# Engineering a nanobody against an Imm33-like domain

The target was a bacterial Imm33-like domain-containing protein, and the binder was a nanobody of 118 residues.

Target sequence: MDRTQKVYVCIHVYEHKHPVKLVVHEDGDWMFLCGELHDDNPDNYKAIGVGHLLDWDPSLSEVLDLENNYEAERTGINSKWMRTNLLSSN

Starting nanobody: QVQLQESGGGLVQAGGSLRLSCAASGTPVRDSVAGWYRQAPGKEREFVATILFRRVINYADSVKGRFTISRDNAKNTVYLQMNSLKPEDTAVYYCAVTNLLLDGERYWGQGTQVTVSS

The site combined a strand surface, including target Y8, V24, M31 and Y45, with loops bearing target D27, D40 and P42. Residues not assigned to the target belong to the nanobody, and numbering is sequential along each chain rather than by an antibody scheme.

All structures and binding outcomes here were computed, not measured. A script chose the mutations, and each variant was compared with the working design, the best found up to that point.

## Variant 1: V33A, R55N

Within the binder, V33A and R55N greatly decreased predicted affinity. V33 in CDR1 had rested against target P42, while R55 in CDR2 had contacted target L22 and V24 and formed a salt bridge with target E71. Shorter side chains probably could not reach these partners, although the variant had no reliable pose to confirm this.

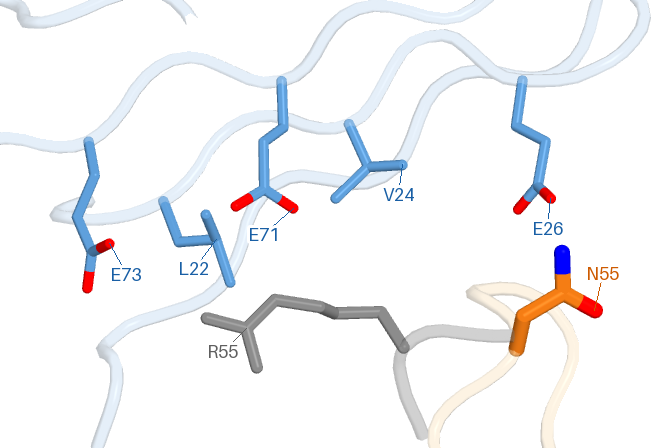
R55N overlaid on the earlier pose near target L22, V24 and E71, with the old side chain gray, the new one orange and target residues blue. These views use one predicted model apiece and draw its polar contacts as dashes; the text goes by what most predictions agree on, which may be fewer bonds.

## Variant 2: F53Y

With F53Y in place, predicted binding was much worse, and the model settled on no dependable pose. F53 in CDR2 had nestled among target Y8, V24, D29 and M31. The added hydroxyl may have been too bulky or polar there.

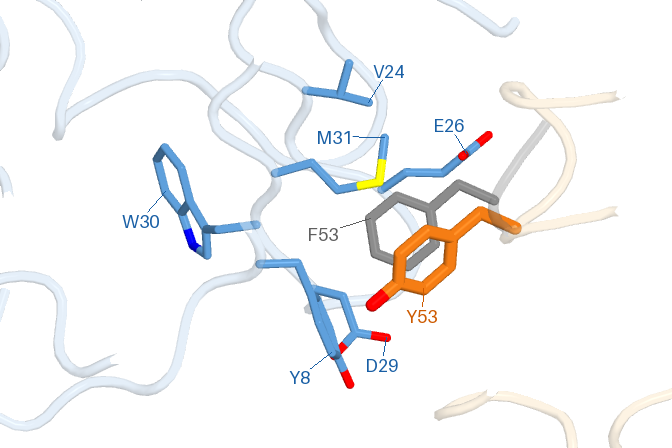
F53Y beside target Y8, V24, D29 and M31.

## Variant 3: R106L

The outcome of R106L was a predicted loss of binding. R106 in CDR3 had only grazed target P42, and the variant could not be placed reliably, so the contacts left the loss unexplained.

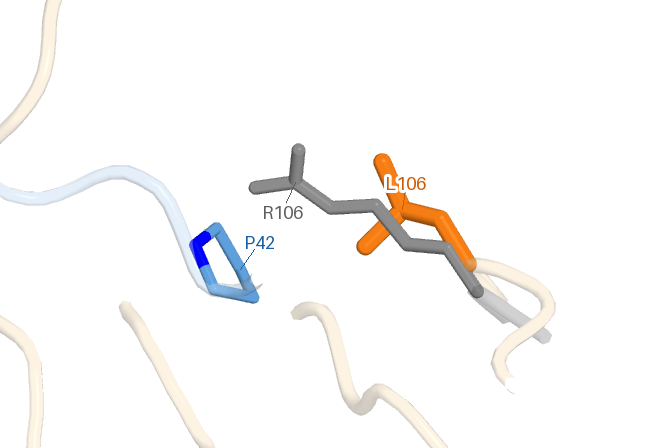
R106L overlaid on the earlier pose near target P42.

## Variant 4: V33F, F53Y

For V33F with F53Y, the prediction was weaker binding, with an uncertain pose. The mutations enlarged the side chains facing target P42 and M31, respectively. F53Y had already been unfavorable alone, so V33F could not be assigned the blame.

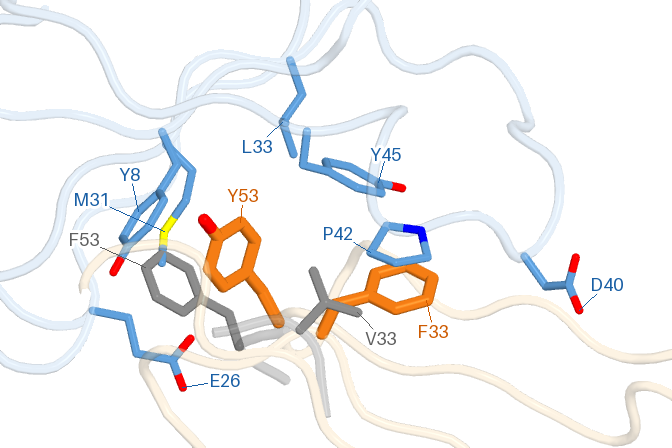
V33F and F53Y near target Y8, M31 and P42.

## Variant 5: G104Q

The G104Q variant showed improved predicted binding and became the working design. This CDR3 glycine had made no consistent contact, whereas glutamine brushed target K46. So light a contact explained little; replacing flexible glycine may also have steadied the loop.

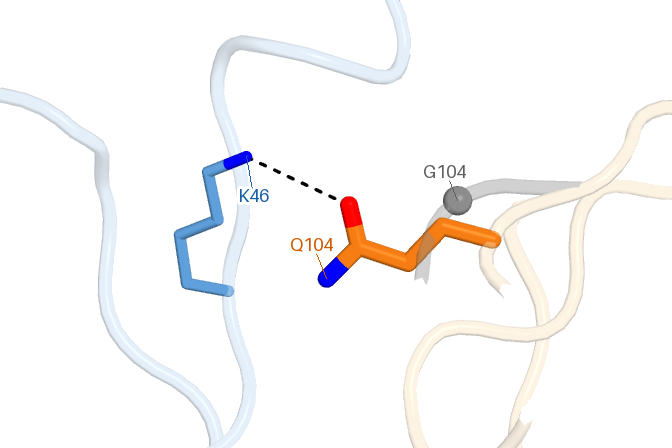
G104Q beside target K46.

## Variant 6: R30L, T50S, L52Q, L101I

Together, R30L, T50S, L52Q and L101I sharply decreased predicted affinity, leaving no credible pose. R30 had formed a salt bridge with target D29, and L52 had lain against target M31 and Y45. T50 had skimmed target D40, and L101 had met target Y8 and A47. Losing the charge at 30 or making 52 polar could each have been costly.

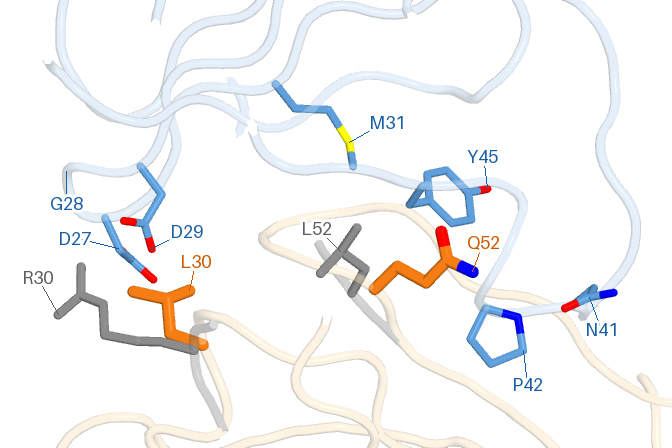
R30L and L52Q overlaid on the earlier pose near target D29, M31 and Y45.

## Variant 7: T50I, F53L

With T50I and F53L in CDR2, predicted binding was much better, and both were carried forward. Threonine had scarcely reached target D40, whereas isoleucine pressed against target D43. L53 retained target Y8, D29 and M31 but gave up V24, E26 and W30.

Elsewhere, R54 gained a salt bridge to target D27 and framework Y37 a hydrogen bond to target D43, while D31 lost its bond to target Y8. The smaller leucine may have let the nanobody reseat, but neither mutation was tested alone.

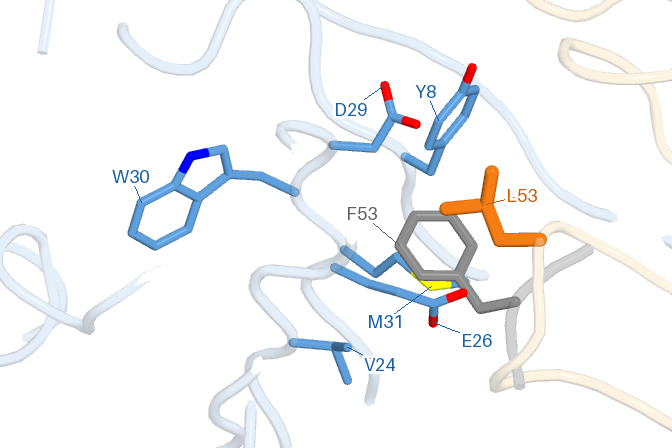
F53L beside target Y8, D29 and M31.

## Variant 8: R55Y, I57L, N99E, R106L

The outcome of R55Y, I57L, N99E and R106L was a predicted improvement, and this became the working design. Y55 replaced arginine's salt bridge to target E71 with a hydrogen bond and covered target L22, V24 and M31. Tyrosine suits such a greasy patch with a polar edge. L57 reached target Y45, which isoleucine had not steadily contacted, while position 99 remained without a stable partner.

L106 exchanged a salt bridge to target D43 for packing against target P42 and D43. R106L had been unfavorable alone, so either its context mattered or the other mutations outweighed it.

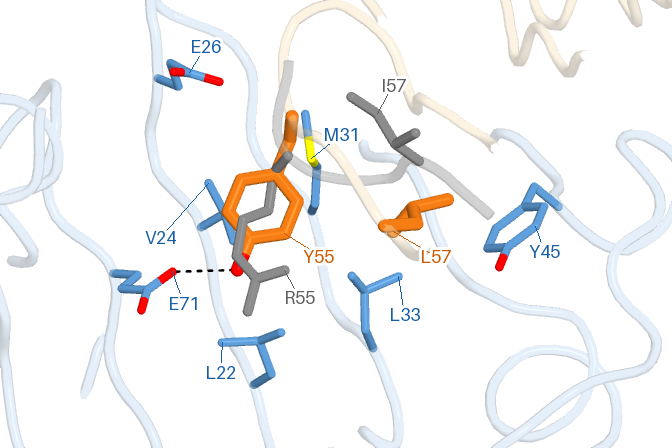
R55Y and I57L near target L22, V24, M31, Y45 and E71.

## Variant 9: D31E, N58G

For D31E with N58G, the prediction was essentially no change, and neither was kept. D31 had been hydrogen-bonded to target Y8, close to the like charge of target D29. The longer E31 kept that bond and formed a salt bridge with target K6. However, G58 lost a faint contact with target D40, and Y37 and F47 also lost hold of that residue, perhaps offsetting the gain.

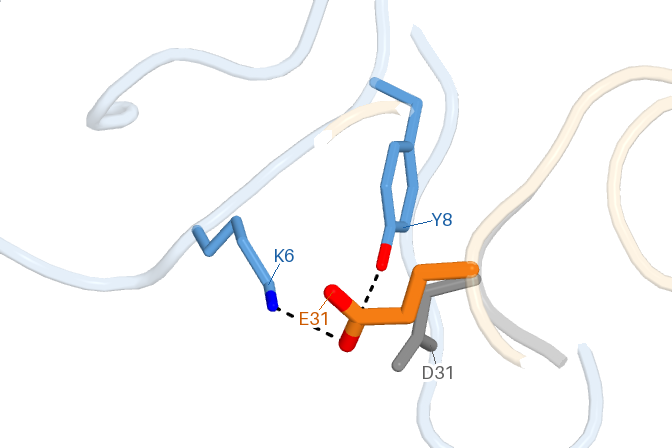
D31E beside target K6 and Y8.

## Variant 10: N58G

The N58G variant showed about the same predicted binding and was set aside. This CDR2 asparagine had lightly touched target L37 and D40; glycine retained only the former. Framework F47 moved from target D40 to L37 and D39, suggesting that this edge tolerated rearrangement.

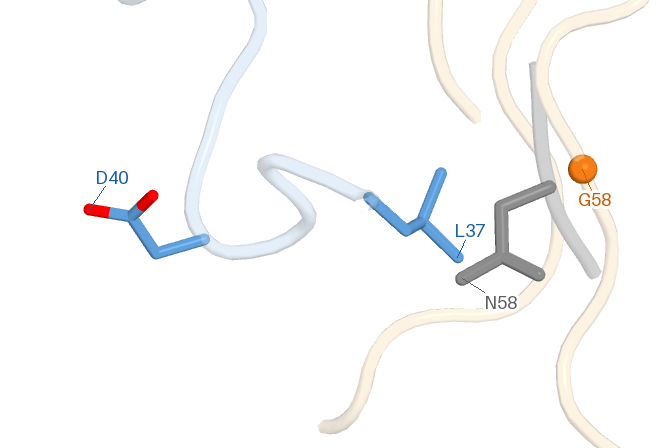
N58G near target L37 and D40.

## Variant 11: L53Y, Y55L, L57M, L106H

Combining L53Y, Y55L, L57M and L106H greatly decreased predicted affinity and left the pose unresolved. Leucine at 55 could not hydrogen-bond to target E71, and tyrosine at 53 had been unfavorable before. The leucines contacting target Y45 and P42 were also replaced, so no single cause could be isolated.

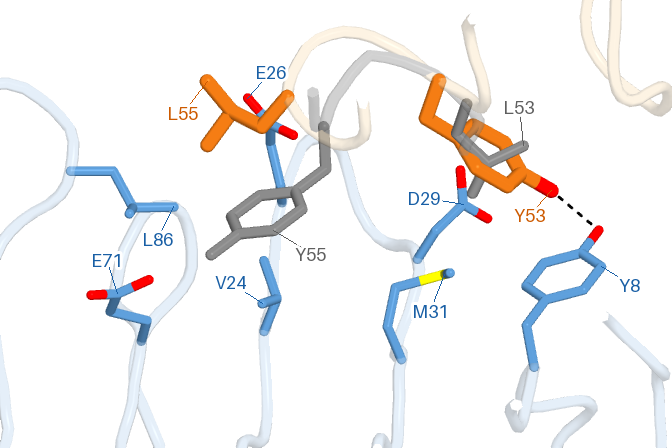
L53Y and Y55L near target Y8, V24, M31 and E71.

## Variant 12: L52V, L53W, L100I, L106D

With L52V, L53W, L100I and L106D, predicted binding was much worse, and no trustworthy pose emerged. The leucines at 52, 53 and 100 had all contacted target Y8. Tryptophan may have crowded that cluster, while aspartate at 106 risked repulsion from target D43.

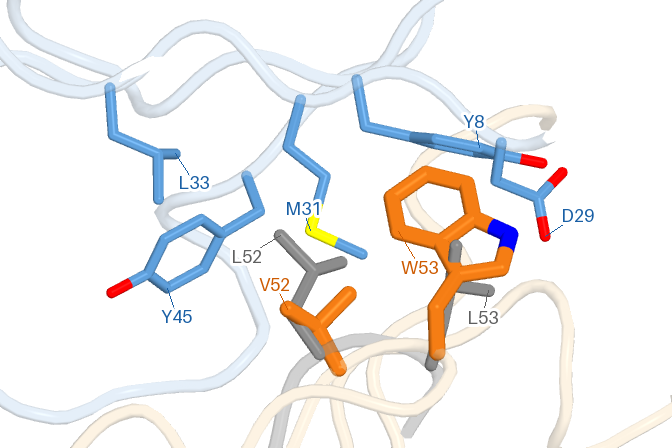
L52V and L53W overlaid on the earlier pose near target Y8, D29 and M31.

## Variant 13: A96N

The outcome of A96N in CDR3 was a predicted loss. Asparagine contacted target P42 more fully than alanine had, but Y37 and T98 lost that proline, and T98 lost its hydrogen bond to target D43. The larger side chain apparently displaced useful neighbors.

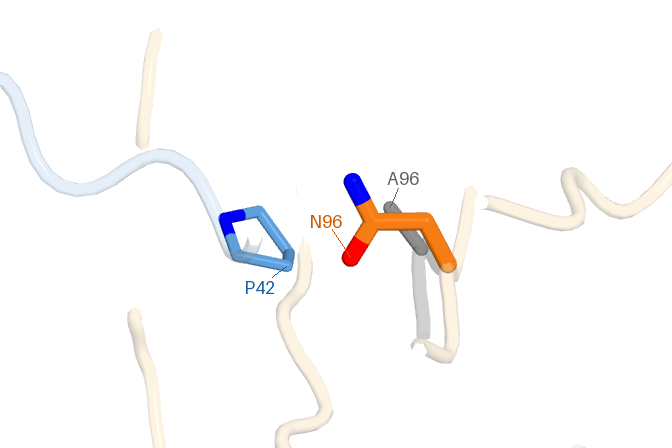
A96N beside target P42.

## Variant 14: D31E, L101T

For D31E with L101T, predicted binding was about the same, so the working design stood. E31 again reached target K6 while retaining its bond to target Y8. In CDR3, threonine lost leucine's contact with target Y8, although Q104 gained a hydrogen bond to the backbone of target Y45. These changes may have balanced.

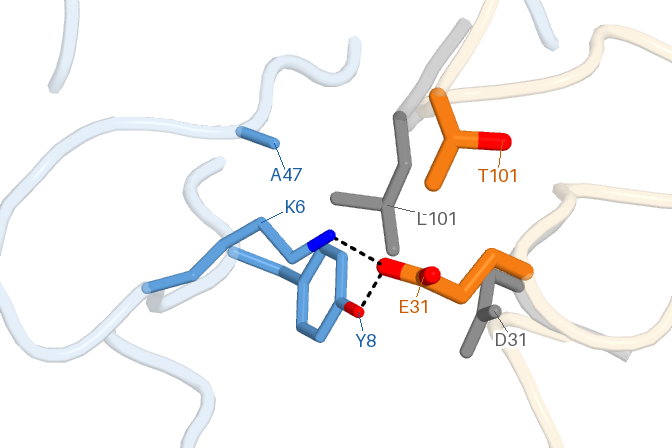
D31E and L101T near target K6, Y8 and A47.

## Variant 15: Y55M, L57I

The Y55M, L57I variant showed reduced predicted binding. Methionine contacted target M31 and L33 but lost target L22, V24 and the hydrogen bond to E71. I57 only skimmed target Y45. Both side chains remained hydrophobic, suggesting that shape and hydrogen bonding mattered too.

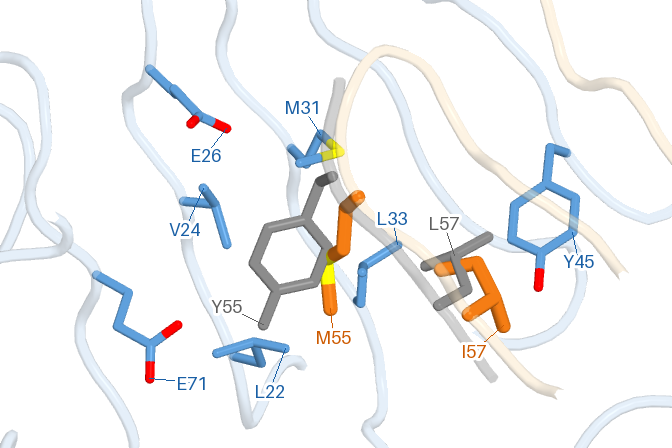
Y55M and L57I near target L22, M31, L33, Y45 and E71.

## Variant 16: L52V

Within the binder, L52V decreased predicted affinity. Leucine had spanned target Y8 and M31; the shorter valine kept target M31 and met Y45 but lost Y8. Reaching that ring was probably part of leucine's value.

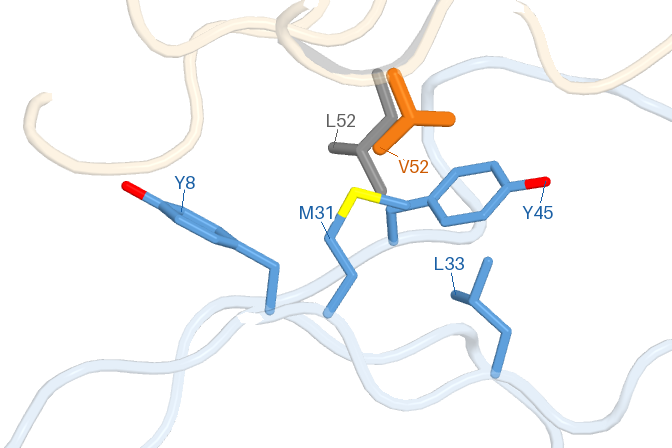
L52V beside target Y8, M31 and Y45.

## Variant 17: L57F

With L57F in place, predicted binding was much worse. Leucine had leaned on target Y45, whereas phenylalanine found no lasting contact. L52 also lost target Y8, and Y55 lost target L22, suggesting that the bulky ring disturbed CDR2 more widely.

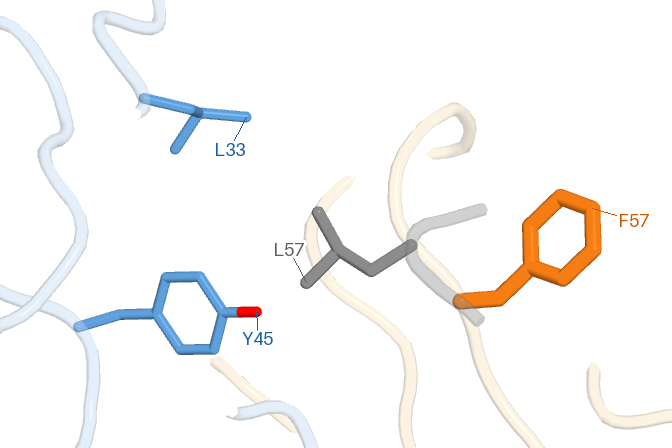
L57F near target L33 and Y45.

## Variant 18: V33I, L52Y, L100Y, Q104W

The outcome of V33I, L52Y, L100Y and Q104W was a large predicted loss, without a convincing pose. V33, L52 and L100 had fitted around target P42, Y8, M31 and Y45, with Q104 at the margin. Enlarging them all plausibly overfilled the interface.

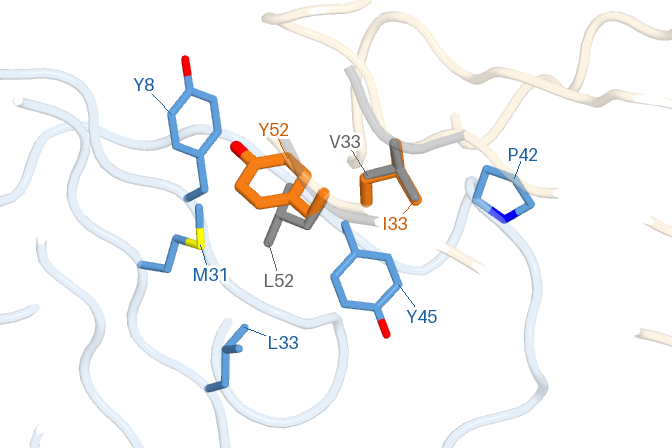
V33I and L52Y overlaid on the earlier pose near target Y8, M31, P42 and Y45.

## Variant 19: D31Y, L100M

For D31Y with L100M, the prediction was little or no change, and neither was retained. Y31 lost the hydrogen bond to target Y8 but removed a negative charge near target D29. Flexible M100 preserved leucine's contacts with target Y8 and Y45 and added target K46.

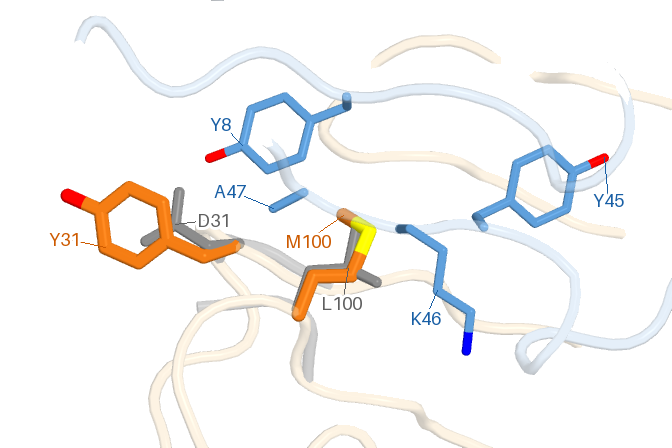
D31Y and L100M near target Y8, Y45 and K46.

## The final design and the target's preferences

Variant 8 was the best overall, carrying T50I, F53L, R55Y, I57L, N99E, G104Q and R106L. Its modelled interface was confident, and its predicted binding was far better than that of the starting nanobody.

Final sequence: QVQLQESGGGLVQAGGSLRLSCAASGTPVRDSVAGWYRQAPGKEREFVAIILLRYVLNYADSVKGRFTISRDNAKNTVYLQMNSLKPEDTAVYYCAVTELLLDQELYWGQGTQVTVSS

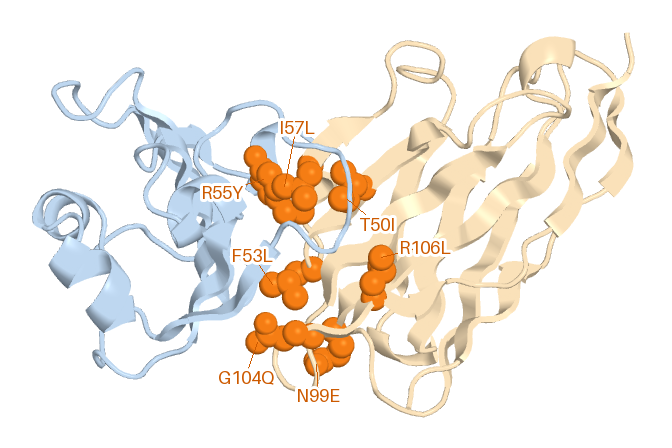
The final complex, with the target pale blue, the nanobody pale orange and mutated side chains as orange spheres.

The predictions favored medium-sized hydrophobic side chains over target Y8, M31 and Y45, supplied by leucines at 52, 53, 57 and 100. Evidence was most direct at 52 and 57, where single substitutions were unfavorable. They also favored tyrosine at 55, covering target L22 and V24 while bonding to target E71, and glutamine over glycine at 104.

V33, Y37, T98 and L106 surrounded target P42, where alanine at 96 was preferred to asparagine. R54 and T98 provided polar partners for target D27 and D43. Positions 31, 58 and 101 appeared more tolerant.

The predictions argued against tyrosine at 53, phenylalanine at 57, shortening 52 and combining several bulky substitutions. A new contact offered no assurance of better predicted binding when neighboring contacts were lost.